# A Nanobody on the Strands of a Halobacterial Acyl Dehydratase

The starting design was a nanobody that sat across the β-strands and adjoining loops of its target, an acyl dehydratase from Halobacteria. All structures and binding effects here are model predictions, and experiments might show otherwise.

Target sequence: MPPQEGDTHVVERSFSPETVRQFADLSGDDQPRHTEPDPDGRLLVHGLLTATLPTEVGGELGVLGRTFEFEFHRPVYTGQTVRCACVVEAVEETDDRYDLTVGVTCTRDGDVVMTGSVTGIVEG

Starting nanobody: QVQLVESGGGLVQPGGSLRLSCAASGSTSGIQVMGWYRQAPGEQRESVASMIVDRYPDYADSVKGRFTISRDNAKNTVALQMNSLKPEDTAVYYCHAFYGRGGRAPEYWGQGTQVTVSS

Modelled complex:
């Protein structure tokens, strides 16, 4: 089915300390804020780990991403649930594919933690 | 440039209800998120609820099941229905708007409306 403007997909996820430590190892960003618990026993989730939520939506839709722009507004800690909404904002049909612009907004407990834009393609 | 004006605050007894409303005016095209924050005396401002476009509400844990956010895009308004109010809900409530993407995504705040929950 062809993508349409207004198509919306929502994913939710929380990140465990184990997941955050694994991402610290994978990414090479193992600063103490990501690996050593704060006084409440929490680790700071990497901004790019939060950004895997829109990539999960892209994988489900078969979107080949071309550009990704993210702005990180507020921190996310382990155990908090992040809700990510991806909205198709523009669709341009070409010969055998669709060029998409997707708006991304992530919240945690009502607070906006990340916004972004993804451009990509879906083959027809 | 966006102006946000809150209304609907007041004094209410515990267990009571209030409905807050916020009207956005000015350059309102492109507002992706509208929501509510609150600040009690001596406390930090905290998120209460947000609505992405007109379809995806999210809530602070402390208000889930008691508060309902709704948004009317035709009138550029957002409302917060507050039920089962508790003394801990006493605060100045601020309307908040967040624009979509375009490099820097600005935030806008209202002037606030007082909600007091007291017997």
């Amino acid at each position: 089915m062809p993508p349409q403007e207004g198509d919306t997909h929502v994913v939710e996820r929380s990140f465990s300390p184990e997941t955050v430590r694994q991402f610290a190892d994978l990414s090479g960003d193992d600063q103490p804020r990501h690996t050593e618990p704060d006084p409440d026993g929490r680790l700071l989730v990497h901004g790019l780990l939060t950004a895997t939520l829109p990539t999960e939506v892209g994988g489900e839709l078969g979107v080949l991403g071309r550009t990704f722009e993210f702005e990180f507004h507020r921190p996310v800690y382990t155990g908090q649930t992040v809700r990510c909404a991806c909205v198709v904002e523009a669709v341009e049909e070409t010969d055998d594919r669709y060029d998409l612009t997707v708006g991304v907004t992530c919240t945690r407990d009502g607070d906006v933690v990340m916004t972004g834009s993804v451009t990509g393609i879906v083959e027809g | 440039q966006v102006q946000l004006v809150e209304s609907g605050g007041g004094l209410v007894q515990p267990g009571g209800s209030l409905r807050l409303s916020c009207a956005a005016s000015g350059s309102t095209s492109g507002i992706q998120v509208m929501g509510w924050y609150r600040q009690a005396p001596g406390e930090q401002r905290e998120s209460v609820a947000s609505m992405i476009v007109d379809r995806y509400p999210d809530y602070a844990d402390s208000v889930k099941g008691r508060f309902t956010i709704s948004r009317d895009n035709a009138k550029n308004t957002v409302a917060l229905q507050m039920n089962s109010l508790k003394p801990e809900d006493t605060a100045v409530y601020y309307c908040h708007a967040f624009y979509g993407r375009g490099g820097r995504a600005p935030e806008y705040w209202g002037q606030g409306t007082q909600v007091t929950v007291s017997s």

Numbering is sequential along each chain and follows no antibody scheme. The binder's framework residues Tyr37 and Ser47, with Ser50 and Asp58 of CDR2, hydrogen-bonded to the target's Asp109–Asp111 loop. Binder Val33, Ile52, Tyr56 and Phe98 rested on the strands, while Arg101 and Glu107 of CDR3 formed salt bridges with target Glu89 and Arg74, respectively.

## 1. Asp58→Arg + Phe98→Tyr

The swaps Asp58→Arg + Phe98→Tyr ranked worse than the start. Binder Asp58 had hydrogen-bonded to target Thr107 and the Gly110 backbone, a role that long, positive arginine might fill poorly. The variant could not be placed reliably, however, and arginine's own effect was not isolated.

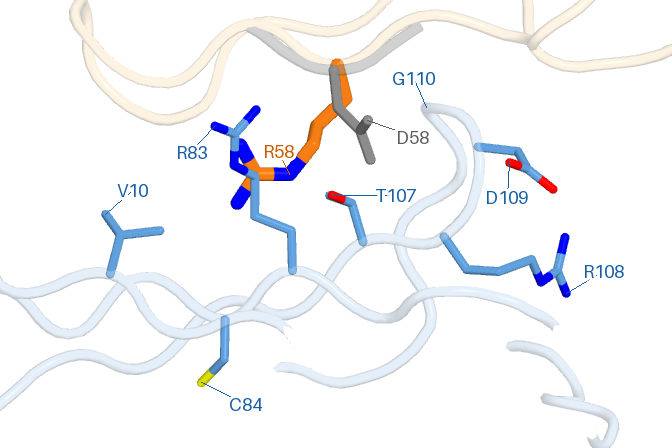
Asp58→Arg laid onto the earlier pose near target Thr107, Asp109 and Gly110, with the old side chain gray, the new one orange and target residues blue. The close-ups each come from a single predicted structure, whose polar contacts are dashed; some don't hold up in repeat predictions, and the text doesn't count them.

## 2. Phe98→Tyr

Alone, Phe98→Tyr was predicted to destabilize the starting complex. Phenylalanine had lain against target His73, Val112 and Thr115. The added hydroxyl may have been costly to bury there, though no dependable pose emerged to show it.

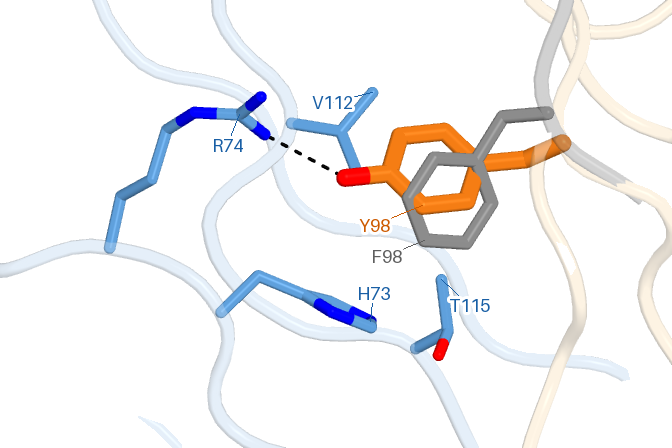
Phe98→Tyr beside target His73, Val112 and Thr115.

## 3. Ile52→Leu + Gly100→Asn

Ile52→Leu + Gly100→Asn ranked better and became the best design so far. In CDR2, leucine still touched target Ala85 and Thr105 but traded Thr107 for Arg83. In CDR3, where glycine had made no lasting contact, asparagine hydrogen-bonded to the target's Val104 backbone and Thr105 and leaned on Thr115.

Binder Gln32 and Gly102 also gained contacts, while Ser47 and Ser50 lost hydrogen bonds to target Gly110. An amide, both donor and acceptor, suits threonine-rich strands, but neither swap could be credited alone.

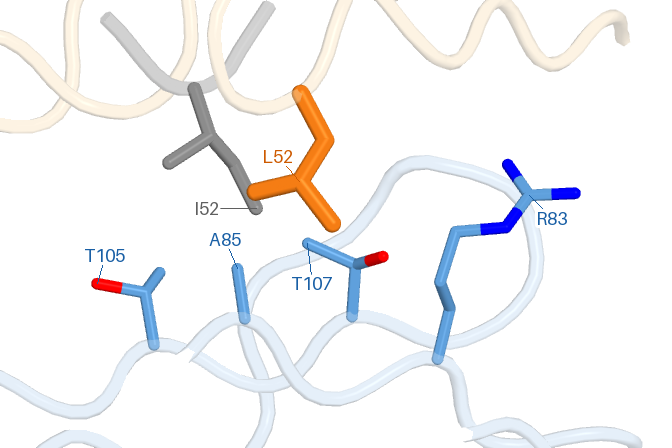
Ile52→Leu among target Arg83, Ala85, Thr105 and Thr107.

## 4. Asp58→Glu

Asp58→Glu left the ranking essentially unchanged and was not kept. The longer acid retained hydrogen bonds to the backbone of target Asp109 and Gly110 and added a salt bridge with target Arg83. It also stayed near the negative charge of target Asp109. The contacts did not explain why the bridge brought no gain.

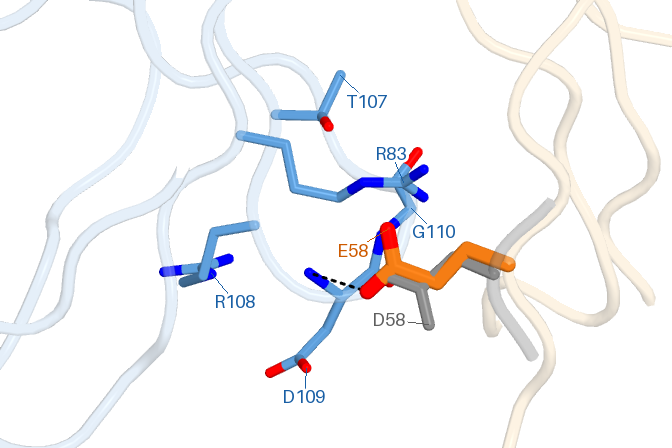
Asp58→Glu with target Arg83, Asp109 and Gly110.

## 5. Leu52→Glu + Pro57→Met

Leu52→Glu + Pro57→Met was predicted to destabilize the complex greatly, and its placement became uncertain. Glutamate probably brought charge onto the patch around target Ala85 that leucine had covered. Losing the rigid proline may also have loosened the binder backbone where it hydrogen-bonded to target Arg83.

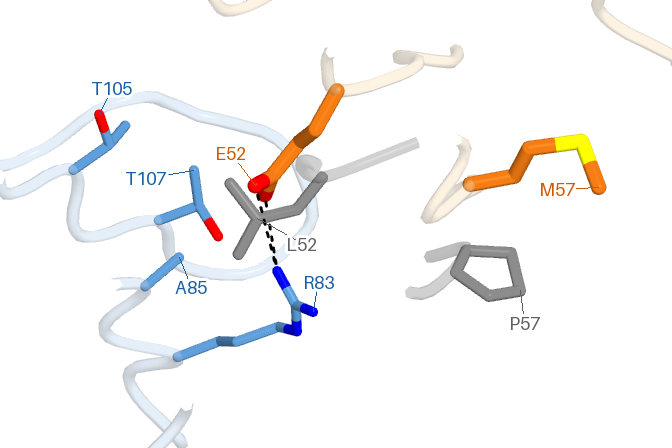
Leu52→Glu + Pro57→Met near target Arg83, Ala85 and Thr105.

## 6. Asp58→Ala + Asn100→Leu

With Asp58→Ala + Asn100→Leu, the design ranked worse. Alanine only grazed target Arg83 and Gly110, and leucine lay on target Gly103 and Thr115. The hydrogen bonds of both former side chains were gone, as was the one from binder Gly102 to target Glu89. Nonpolar contact apparently did not make up for them.

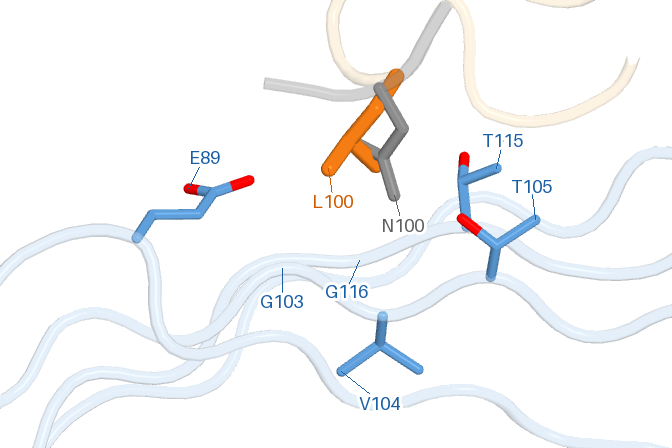
Asn100→Leu beside target Gly103, Val104, Thr105 and Thr115.

## 7. Phe98→Tyr

Repeated on the design from step 3, Phe98→Tyr ranked about level and was not adopted. Tyrosine kept contact with target Thr115 but not His73 or Val112, and binder Val33 also left target Val112. The contrast with step 2 suggested that the swap's cost depended on the surrounding interface.

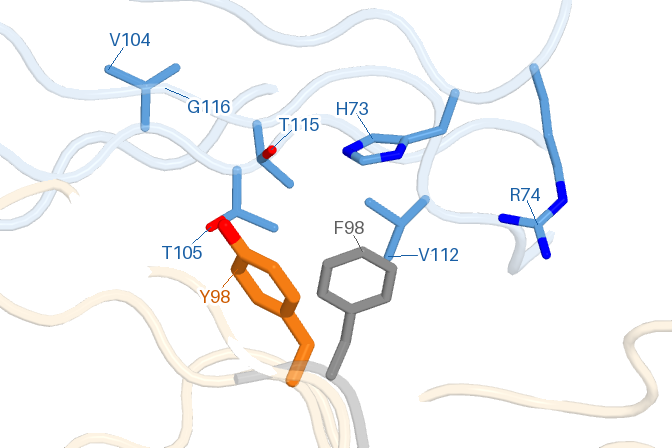
Phe98→Tyr with target His73, Thr105, Val112 and Thr115.

## 8. Val53→Ile + Arg55→Pro

The CDR2 pair Val53→Ile + Arg55→Pro ranked worse and gave no trustworthy pose. Valine had touched target Thr8 and Ala85, and arginine had hydrogen-bonded to that threonine. Proline cannot donate such a bond and restricts the backbone, although isoleucine's extra bulk could also have contributed.

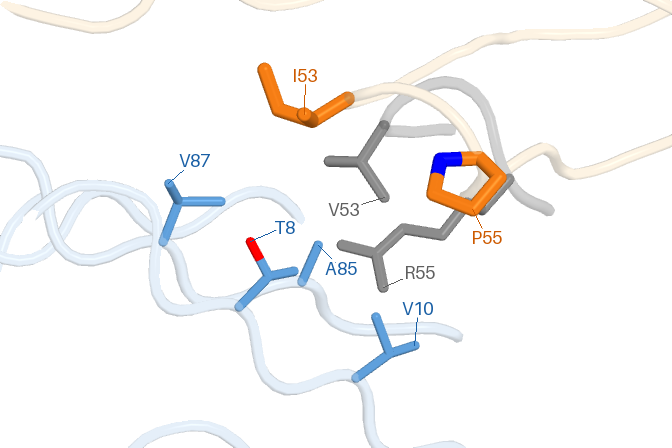
Val53→Ile + Arg55→Pro near target Thr8, Val10 and Ala85.

## 9. Gln32→Thr + Val53→His

A less stable complex was predicted for Gln32→Thr + Val53→His, with no clear binding geometry. Threonine in CDR1 may have been too short to reach target Thr105 as glutamine had. Histidine, larger and more polar than valine, may have fitted poorly against target Thr8 and Ala85.

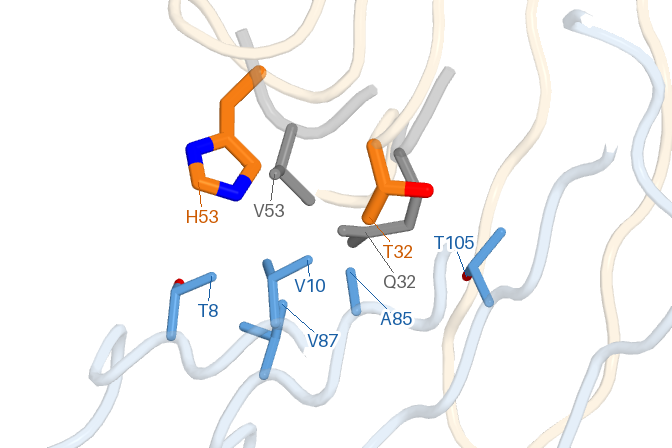
Gln32→Thr + Val53→His laid onto the earlier pose, with target Thr8, Ala85 and Thr105.

## 10. Tyr56→Arg

The single swap Tyr56→Arg ranked far worse. The CDR2 tyrosine had rested on target Val10 and Arg83. Exchanging its ring for a positive charge beside a target arginine plausibly cost packing and added repulsion, though the new arrangement remained unresolved.

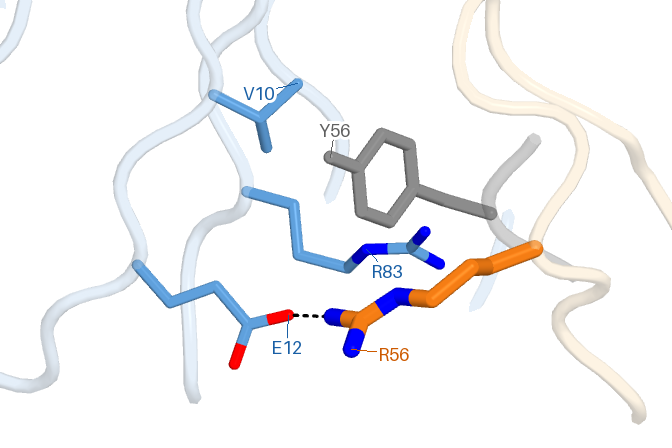
Tyr56→Arg beside target Val10, Glu12 and Arg83.

## 11. Val33→Leu + Val53→Tyr

Val33→Leu + Val53→Tyr was predicted to destabilize the complex severely. Binder Val33 had met target Val112, and binder Val53 had met target Thr8 and Ala85. Both replacements were larger, so crowding was a likely cause, but no reliable pose located it.

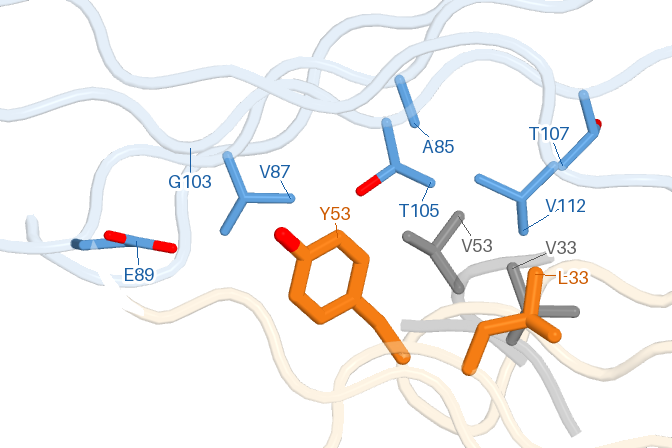
Val33→Leu + Val53→Tyr near target Ala85, Val87 and Val112.

## 12. Asn100→Asp + Arg101→Gln

Asn100→Asp + Arg101→Gln ranked far worse and could not be positioned with confidence. Asparagine had hydrogen-bonded to target Thr105 and the Val104 backbone, and arginine to the backbone of target Glu89. Aspartate lacks the amide's donor, and both swaps made CDR3 more negative near that glutamate. Either effect could have mattered.

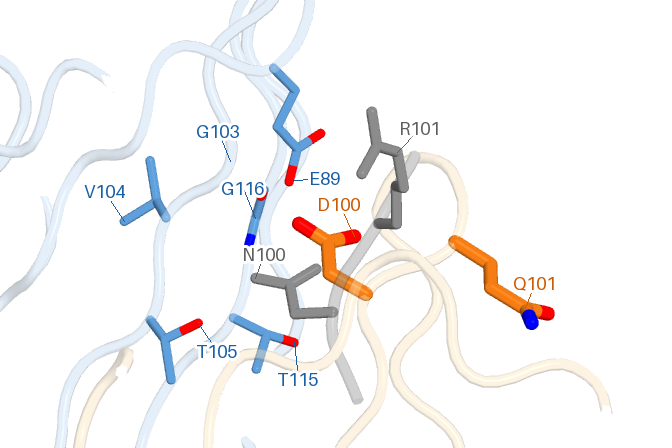
Asn100→Asp + Arg101→Gln with target Glu89, Val104 and Thr105.

## 13. Phe98→Val

Phe98→Val made little difference to predicted stability and was not carried forward. Valine touched target Val112 but gave up His73 and Thr115, suggesting that this position did not need an aromatic ring.

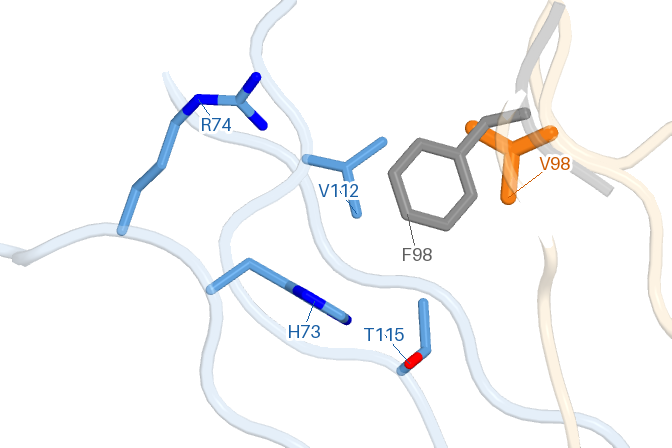
Phe98→Val beside target His73, Val112 and Thr115.

## 14. Leu52→Asp + Phe98→His

A large destabilization was predicted for Leu52→Asp + Phe98→His, and the pose was uncertain. As in step 5, an acid replaced the leucine covering target Arg83, Ala85 and Thr105. The repetition hinted that this patch disfavored a carboxylate despite its arginine, but each acid had come with a second swap, here a polar ring near target Val112.

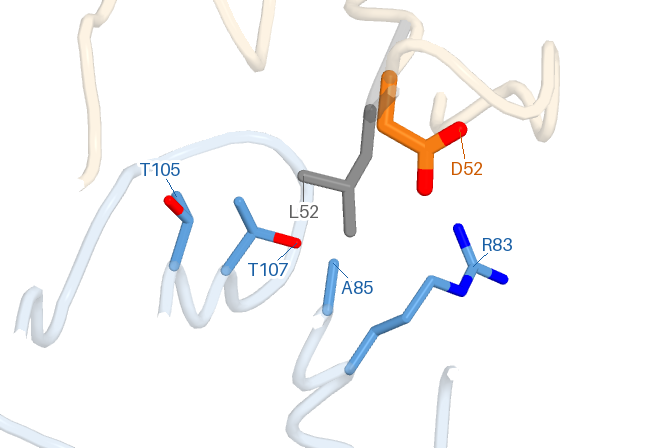
Leu52→Asp laid onto the earlier pose, with target Arg83, Ala85 and Thr105.

## 15. Gly102→Phe

Gly102→Phe was predicted to stabilize the complex greatly and gave the new best design so far. The backbone hydrogen bond to target Glu89 survived, and the ring now spread over target Glu89, Ala90 and Thr101. Covering surface beyond glycine's reach apparently outweighed the contacts lost by binder Val33, Ser50 and Asp58.

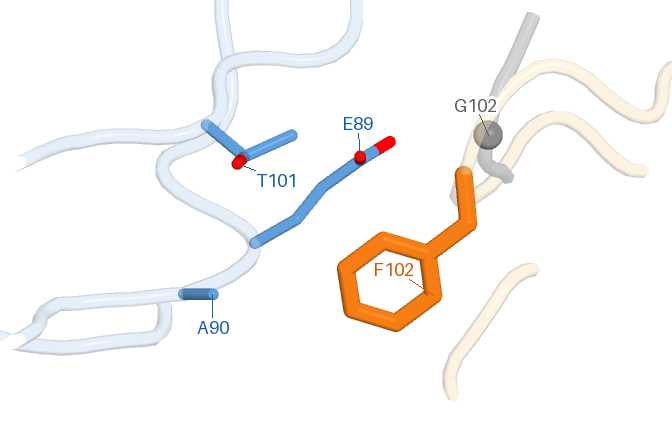
Gly102→Phe with target Glu89, Ala90 and Thr101.

## 16. Phe98→Leu

Added to that design, Phe98→Leu ranked better and was kept. Leucine retained the ring's contacts with target Val112 and Thr115 and reached Thr105 too, while binder Asn100 stopped touching target Thr115. A flexible, branched chain longer than valine may have nested better among these residues.

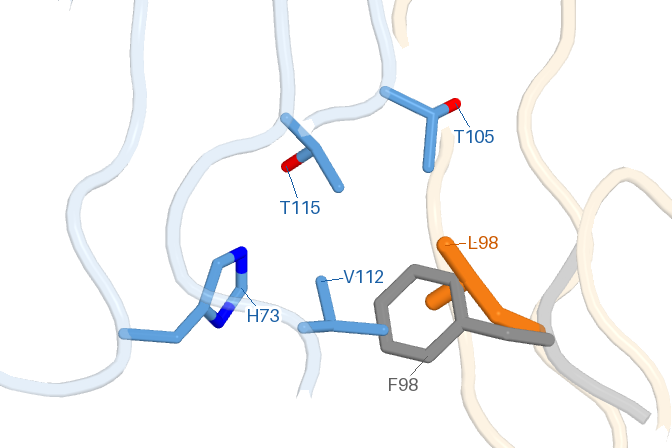
Phe98→Leu among target Thr105, Val112 and Thr115.

## 17. Val33→Ala + Tyr56→His

Val33→Ala + Tyr56→His ranked far worse than the design from step 16. Valine had by then only brushed the target, and alanine made no stable contact. Histidine held target Arg83 but lost Val10, and binder Val53 and Arg55 also lost their packing. This pointed toward the tyrosine swap without isolating it.

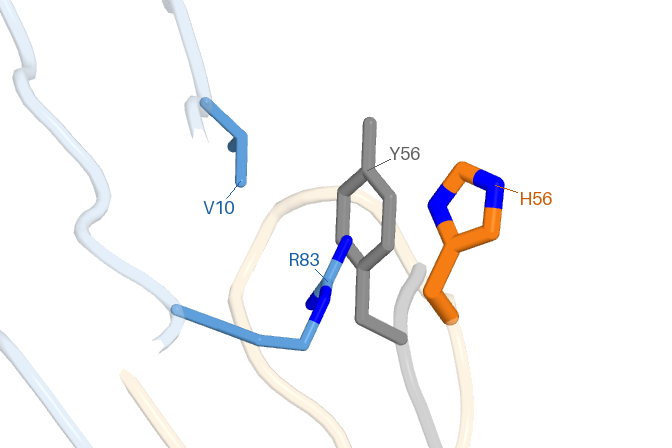
Tyr56→His beside target Val10 and Arg83.

## 18. Arg101→Leu + Phe102→Gly

Arg101→Leu + Phe102→Gly was predicted to destabilize the complex sharply. Leucine lost arginine's contact with target Glu89, and glycine merely skimmed the surface, giving up the backbone hydrogen bond and the ring's packing. Given step 15, removing phenylalanine probably explained much of the loss.

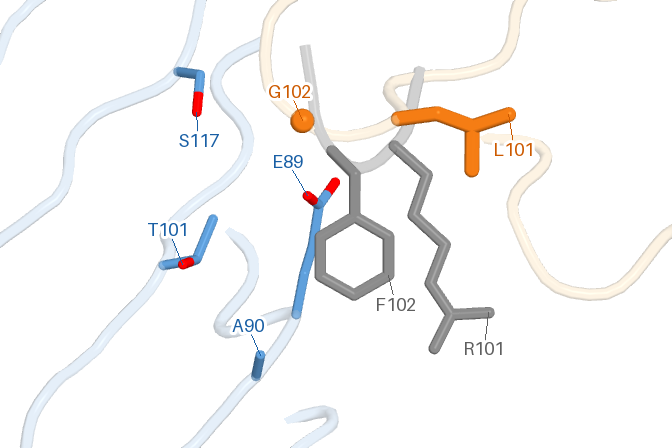
Arg101→Leu + Phe102→Gly near target Glu89, Ala90 and Thr101.

## What the target favored

The best design overall came from step 16. It carried Ile52→Leu + Phe98→Leu + Gly100→Asn + Gly102→Phe, ranked far better than the start and had a confidently predicted interface.

Final nanobody: QVQLVESGGGLVQPGGSLRLSCAASGSTSGIQVMGWYRQAPGEQRESVASMLVDRYPDYADSVKGRFTISRDNAKNTVALQMNSLKPEDTAVYYCHALYNRFGRAPEYWGQGTQVTVSS

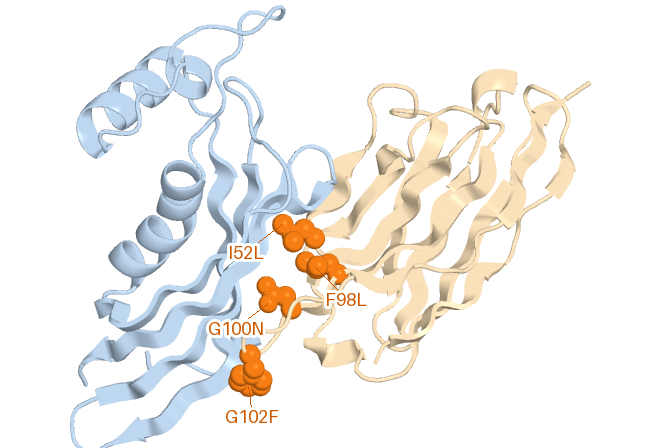
The final complex, with the target pale blue, the binder pale orange and side chains that differ from the start as orange spheres.

In the binder's CDR3, the predictions most clearly favored phenylalanine at 102, over target Glu89, Ala90 and Thr101, and leucine at 98, against target Thr105, Val112 and Thr115. Paired swaps also supported a neutral, hydrogen-bonding amide at 100. In CDR2, they favored nonpolar leucine at 52, compact valine at 53 and tyrosine at 56, spanning target Val10 and Arg83. Either acid served at 58 to hold the backbone of the target's loop.

The predictions disfavored arginine at binder position 56 and glycine at 102. Less certainly, since these swaps came in pairs, they argued against acids at 52 or 100, extra bulk at 33 or 53, proline at 55, histidine at 56, and stripping the hydrogen-bonding groups from 58 and 100.